# Side-chain requirements of a nanobody against a DUF2493 domain-containing protein

A binder at this site must cover exposed hydrophobic groups while accommodating the charges and backbone polar groups among them. The target, a DUF2493 domain-containing protein from the Terrabacteria group, presents strands rich in leucine and aromatic residues beside a lysine-rich helix.

Target sequence: MRIAVIGSRNLTVSDLGKYLPDTVTEIVSGGAKGIDLCAKEYALAHNITLKEFLPDYKKYGRSAPLHRNLEIIQYADMVIAFWDGTSHGTKYVIQECKKMQKPLRLFLWKAPDFSNE

Starting nanobody (VHH): EVQLVESGGGLVQPGGSLTLSCAASGSISSIIVTAWYRQAPGKKRELVAGINDNGETWYMDSVKGRFTISRDNAKNSVYLQMNSLRAEDTAVYYCAAFAWEGKFLRFYWGQGTLVTVSS

This is the structural model for those sequences.
Amino acid sequence: MRIAVIGSRNLTVSDLGKYLPDTVTEIVSGGAKGIDLCAKEYALAHNITLKEFLPDYKKYGRSAPLHRNLEIIQYADMVIAFWDGTSHGTKYVIQECKKMQKPLRLFLWKAPDFSNE
Amino acid sequence: EVQLVESGGGLVQPGGSLTLSCAASGSISSIIVTAWYRQAPGKKRELVAGINDNGETWYMDSVKGRFTISRDNAKNSVYLQMNSLRAEDTAVYYCAAFAWEGKFLRFYWGQGTLVTVSS
């Protein structure tokens, strides 16, 4: 299976393999900091194929990260998301997975401030 | 809307066990994550454990192997089994739910239940 691993830029996960299905053949990420870097490091350490979708700012300008995220969602068989409860990029991915009926595994992870509503 | 009611807190000796319960009511089919958070005096509220609508669970490192989160769909309840309790586990424990409200995601909080680990 092609597994997209996405998440908030301010999060890390120490045992990513625990959350991956045994059927993983390719890890897909956005090439950013945080969770994306954890996914890259895991793929390299375990000799799993890694595919990174980088934002194309020349084509899309400031919306490039959103378009890149759509490519990731479309390419992957399943999305695994680690969200801090506030980041807009990960929220967008969660919402698009719901709309597209893409299989999603959501982990709400170490949210630092949830005193607001 | 989702309403959450915690129960099961109390005073326990070090090494003891306690089970917390979180009963959910209202629009419970919209819940995608239920989690336990805790807040010790003078500290920030922190994640303890979570469970998603796929039944997958996750834990903070300091409670792994001691705490177990579980769900009973028939009772619309989530539990936190706390074993091998330590003084540093003393805190107010909060149940939280993350749910769809229409097209938006919202957090819902319980009132909290106090756990005191003391000799």

All structures and binding changes described here are computational predictions rather than observations. Numbering is sequential along each chain and follows no antibody scheme.

Initially, the binder's CDR1 and CDR2 loops lie along the target strand from Leu104 to Leu108, while CDR3 reaches target Trp83 and the helix bearing Ile94, Gln95 and Lys98. Each variant is compared with the template, the best design up to that point.

## 1. p.Trp100Asp

The p.Trp100Asp variant seems, by prediction, to bind the target less strongly than the template. In CDR3, tryptophan rests against target Ile94, Gln95 and Lys98, whereas the aspartate variant cannot be placed reliably. A small carboxylate probably cannot replace that broad surface, even near a lysine.

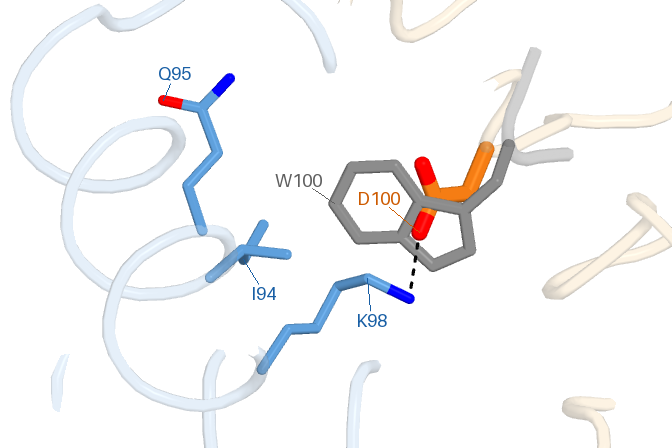
The p.Trp100Asp swap, with the old side chain gray, the new one orange, and target Ile94, Gln95 and Lys98 blue. The close-ups each come from a single predicted structure, whose polar contacts are dashed; a bond that most other predictions lack is treated as absent in the text.

## 2. p.Asn52Trp and p.Trp100Gln

Relative to the template, p.Asn52Trp with p.Trp100Gln is predicted to disfavor complex formation strongly. The pair removes both the CDR2 asparagine that hydrogen-bonds to the target Leu106 backbone and the tryptophan covering the helix. No dependable structure results, and neither swap can be blamed alone.

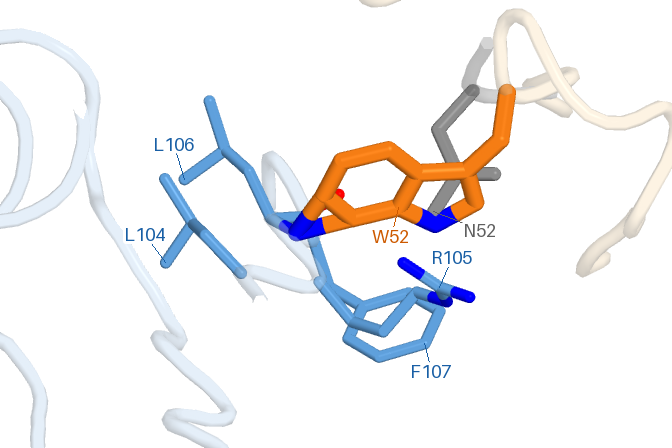
The p.Asn52Trp swap beside target Leu104 to Phe107.

## 3. p.Lys103Thr

Carrying p.Lys103Thr, the binder is expected to attach far more firmly. The CDR3 lysine only grazes target Gln95, whereas threonine settles against target Lys98 and Lys99, and binder Leu105 gains a backbone hydrogen bond to Gln95. Removing a positive charge plausibly lets the loop approach this basic helix. This variant becomes the template.

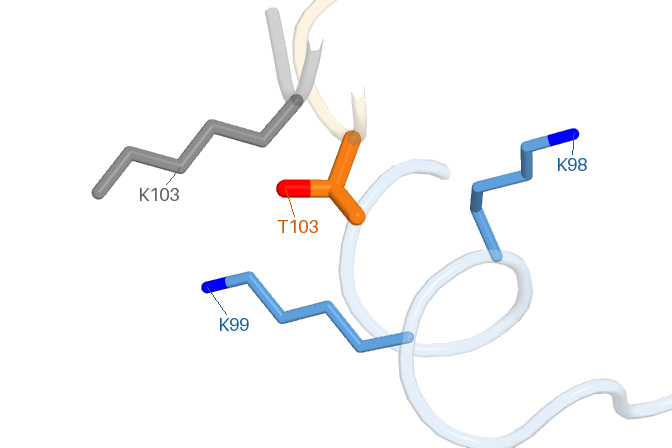
The p.Lys103Thr swap near target Lys98 and Lys99, with the old binder superposed on the new pose.

## 4. p.Phe104Asn

Per the model, p.Phe104Asn probably impairs recognition of the target. Either residue at this CDR3 position merely brushes target Gln95, so direct contacts do not explain the loss. Phenylalanine, which stays, may support the loop's shape.

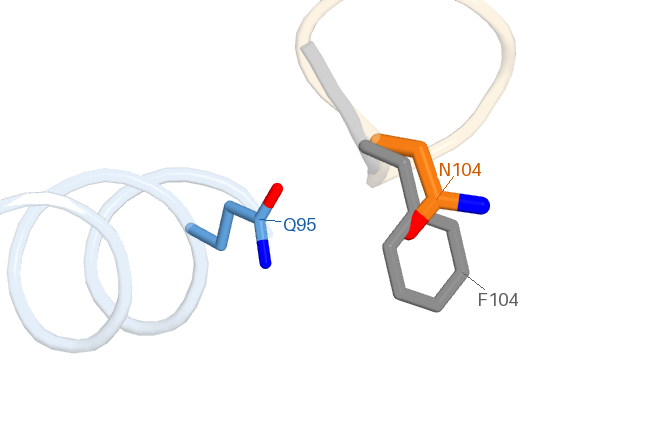
The p.Phe104Asn swap beside target Gln95.

## 5. p.Ala35Met

The p.Ala35Met variant appears in the model to bind far less strongly than the template. This CDR1 alanine lies just within reach of target Leu108, and methionine yields no trustworthy arrangement of the complex. There may be too little room for a long side chain.

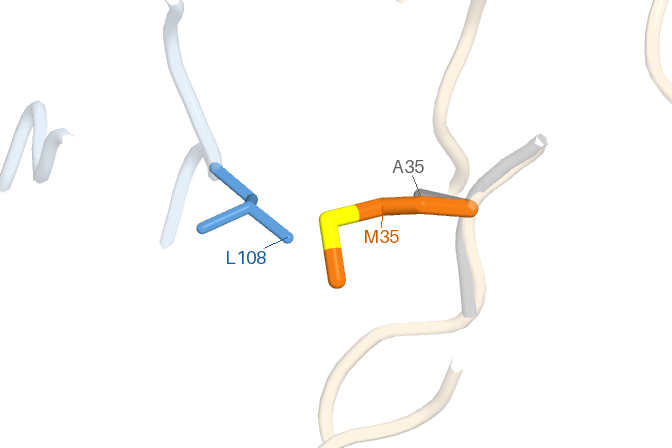
The p.Ala35Met swap near target Leu108, with the variant superposed on the earlier design's pose.

## 6. p.Ile32Leu

Compared with the template, p.Ile32Leu seems to disfavor the modelled complex greatly. Both isomers contact target Leu106 from CDR1, but binder Thr103 leaves target Lys98 and binder Leu105 loses its bond to target Gln95. New contacts around target Lys110 to Pro112 suggest that altered branching shifts the binder at the expense of the helix.

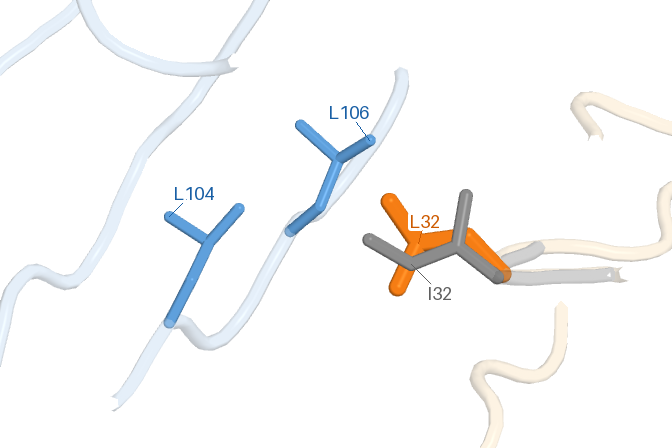
The p.Ile32Leu swap with target Leu104 and Leu106.

## 7. p.Val33Leu

With p.Val33Leu, the binder is predicted to attach much less firmly. The CDR1 valine sits against target Leu108, while the leucine variant has no reliable placement. Since both are hydrophobic, size or shape is the likely problem.

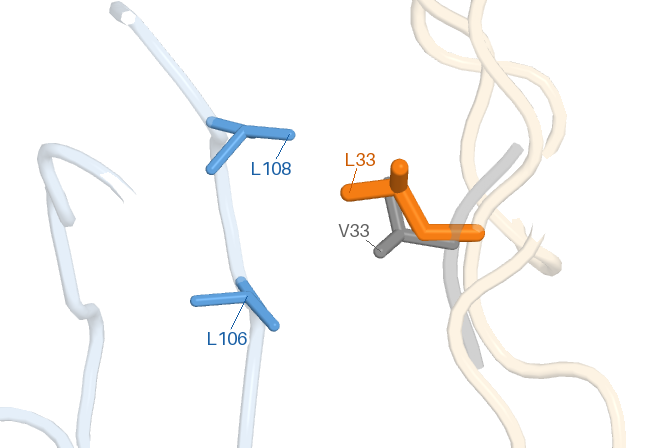
The p.Val33Leu swap with target Leu106 and Leu108.

## 8. p.Asn54His and p.Phe98Leu

According to the model, p.Asn54His with p.Phe98Leu probably enhances recognition. In CDR2, histidine lies against target Arg105 and hydrogen-bonds to it, where asparagine scarcely reaches. In CDR3, leucine keeps target Trp83 and Leu108 but gives up Gly85, and binder Phe107 now meets Trp83 and Gly85. Either swap could supply the gain, and both enter the template.

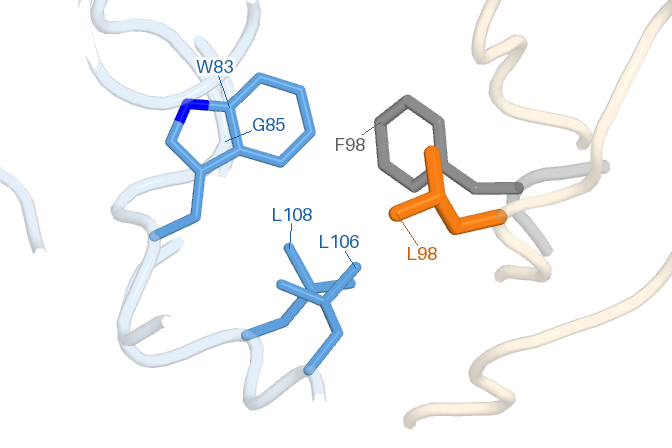
The p.Phe98Leu swap among target Trp83, Gly85, Leu106 and Leu108.

## 9. p.Val33Ile and p.His54Asp

The variant combining p.Val33Ile and p.His54Asp is computed to bind far less strongly than the template. Isoleucine trades target Leu108 for Phe107, aspartate loses the hydrogen bond to target Arg105 despite its complementary charge, and binder Asn52 releases the target backbone. The fit along the strand seems disturbed, though the swaps' effects cannot be separated.

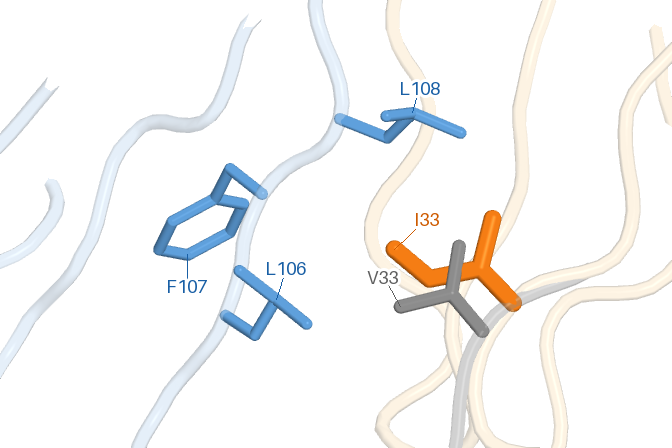
The p.Val33Ile swap beside target Leu106, Phe107 and Leu108.

## 10. p.Trp58Asn

Relative to the template, p.Trp58Asn is predicted to favor complex formation. This CDR2 position loses contact with the target's Phe107 but retains its Trp109 contact and the hydrogen bond to its Leu108 backbone. Framework residues Glu46 and Met60 now reach target Lys110, and framework Leu47 reaches target Leu108, perhaps because the smaller residue allows a closer approach. The swap is carried forward.

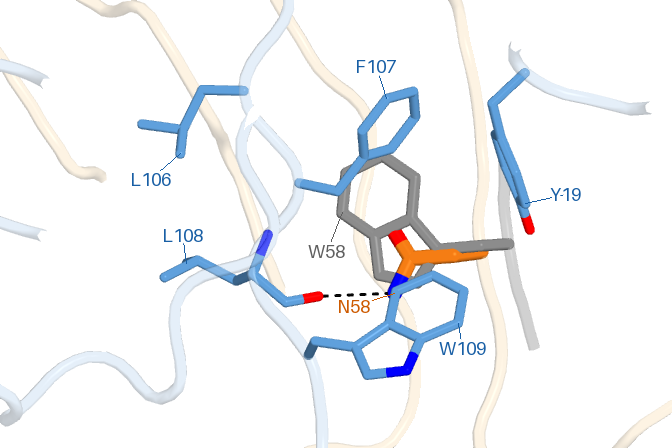
The p.Trp58Asn swap with target Tyr19 and Leu106 to Trp109.

## 11. p.Ile32Met and p.Val33Pro

Carrying p.Ile32Met and p.Val33Pro, the binder is expected to attach far less firmly. Methionine loses target Leu106 and finds no lasting partner, while proline keeps Leu106 but loses target Leu108. Together they probably erode the hydrophobic fit of CDR1, and proline may also strain its backbone.

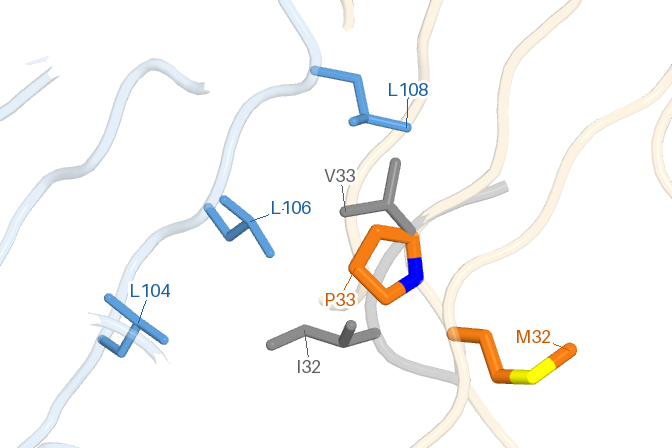
The p.Ile32Met and p.Val33Pro swaps with target Leu104, Leu106 and Leu108.

## 12. p.Thr103His and p.Leu105Phe

Per the model, p.Thr103His with p.Leu105Phe probably leaves recognition intact. Histidine only skims the helix, giving up threonine's close fit to target Lys98 and Lys99. Phenylalanine exchanges target Trp83 and Lys91 for Lys98 and Leu106, preserving the backbone bond to Gln95. Gains and losses may balance, and the template is unchanged.

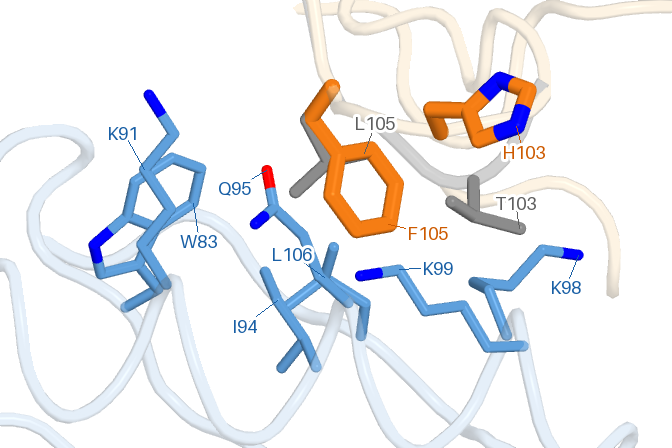
The p.Thr103His and p.Leu105Phe swaps with target Trp83, Leu106 and helix residues including Gln95, Lys98 and Lys99.

## 13. p.Leu98Ile

The p.Leu98Ile variant seems, in the model, to bind about as strongly as the template. Isoleucine maintains the contact with target Trp83 and adds Leu108, suggesting that either branching pattern suits this hydrophobic patch. Leucine is retained.

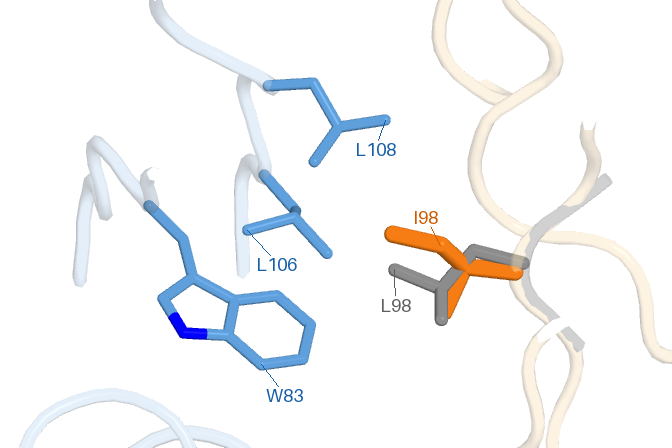
The p.Leu98Ile swap near target Trp83, Leu106 and Leu108.

## 14. p.Phe107Glu

Against the template, p.Phe107Glu is predicted to leave complex formation essentially unaffected. The CDR3 ring covers target Trp83, Gly85 and Leu108, whereas glutamate makes no persistent contact. Binder Leu98 picks up target Leu108, and the ring appears dispensable here, although the swap is not adopted.

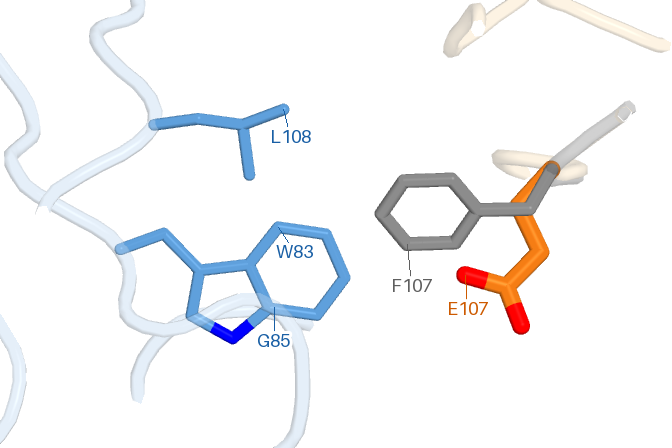
The p.Phe107Glu swap with target Trp83, Gly85 and Leu108.

## 15. p.Gly102Pro and p.Phe107Val

With p.Gly102Pro and p.Phe107Val, the binder is expected to attach less firmly. Proline, like glycine, hardly meets target Lys98, and valine loses the ring's contacts. Because glutamate forfeits those contacts without evident cost, proline may be constraining CDR3, but neither swap is tested alone.

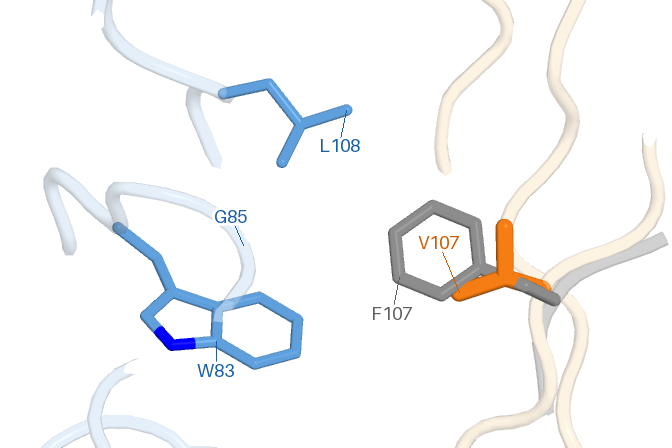
The p.Phe107Val swap with target Trp83, Gly85 and Leu108.

## 16. p.Leu105Tyr

The model indicates that p.Leu105Tyr probably impairs recognition severely. Tyrosine hydrogen-bonds to the target Ile94 backbone but loses target Trp83, Lys91 and the backbone bond to Gln95. Binder Thr103 also parts from target Lys98 and Lys99. Accommodating the hydroxyl may displace CDR3 along the helix.

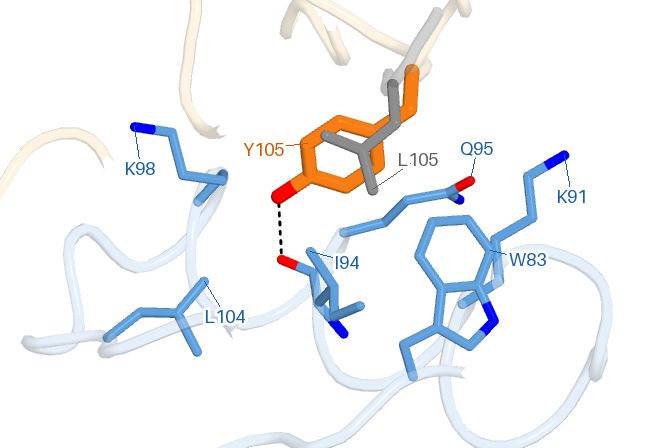
The p.Leu105Tyr swap among target Trp83, Lys91, Ile94, Gln95, Lys98 and Leu104.

## 17. p.Asn58Ile

The p.Asn58Ile variant is computed to bind less strongly than the template. Isoleucine touches target Phe107 and Trp109, but its side chain cannot hydrogen-bond to the target Leu108 backbone. Both tryptophan and asparagine make that bond, so its loss is a plausible cause, alongside reduced framework packing around target Lys110.

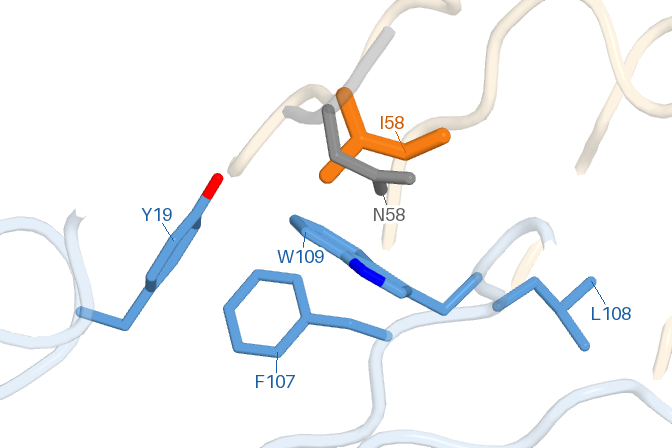
The p.Asn58Ile swap with target Tyr19, Phe107, Leu108 and Trp109.

## 18. p.Leu98Asp

Relative to the template, p.Leu98Asp seems to disfavor the predicted complex. Leucine leans on target Trp83, whereas aspartate makes only glancing contact with it and with target Leu108. A charge is probably costly on a patch that accepts leucine, isoleucine and phenylalanine.

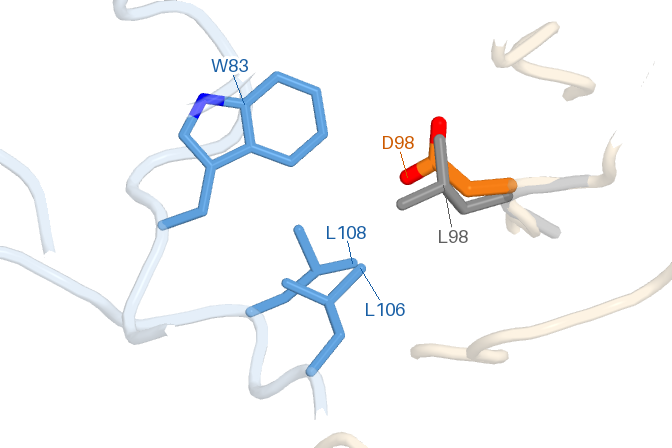
The p.Leu98Asp swap near target Trp83, Leu106 and Leu108.

## 19. p.Leu105Phe

Carrying p.Leu105Phe alone, the binder is predicted to attach with about equal firmness. Phenylalanine trades target Trp83 and Lys91 for Lys98 while keeping Ile94 and the backbone bond to Gln95. This points to tyrosine's hydroxyl, more than its ring, as the earlier liability. The template keeps leucine.

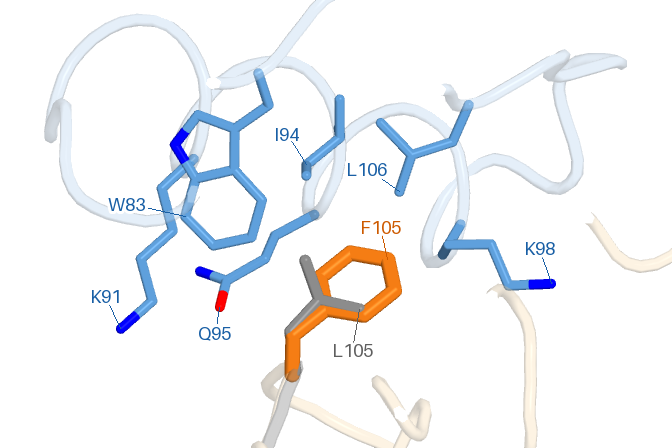
The p.Leu105Phe swap among target Trp83, Lys91, Ile94, Gln95, Lys98 and Leu106.

## The resulting design and the target's preferences

The best design carries p.Asn54His, p.Trp58Asn, p.Phe98Leu and p.Lys103Thr. Its interface is modelled with confidence, and it is predicted to bind far better than the starting nanobody.

Final sequence: EVQLVESGGGLVQPGGSLTLSCAASGSISSIIVTAWYRQAPGKKRELVAGINDHGETNYMDSVKGRFTISRDNAKNSVYLQMNSLRAEDTAVYYCAALAWEGTFLRFYWGQGTLVTVSS

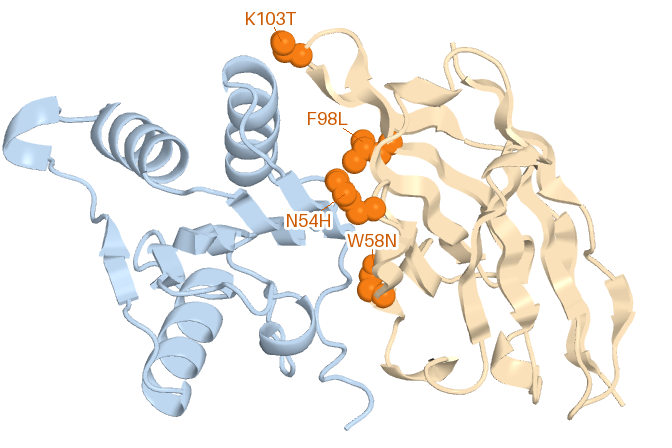
The final complex, with the target pale blue, the binder pale orange, and side chains that differ from the start as orange spheres.

Along the target strand, the predictions favor closely fitted CDR1 residues: β-branched Ile32 and Val33, and a small Ala35. In CDR2 they favor polar partners, with Asn52 and Asn58 bonding to the target backbone and His54 and Glu56 engaging target Arg105, although the evidence for binder positions 52 and 54 comes from paired swaps and position 56 is never varied.

Against the helix, they favor a CDR3 with a broad Trp100, a small neutral Thr103, and leucine or phenylalanine at 105, with Phe104 retained. Binder position 98 prefers a hydrophobic side chain facing target Trp83, while binder position 107 tolerates glutamate.

The predictions argue against enlarging or reshaping the binder's CDR1 side chains, even conservatively, and against aspartate at 98 or 100, lysine at 103, tyrosine at 105, and a side chain at 58 that cannot hydrogen-bond.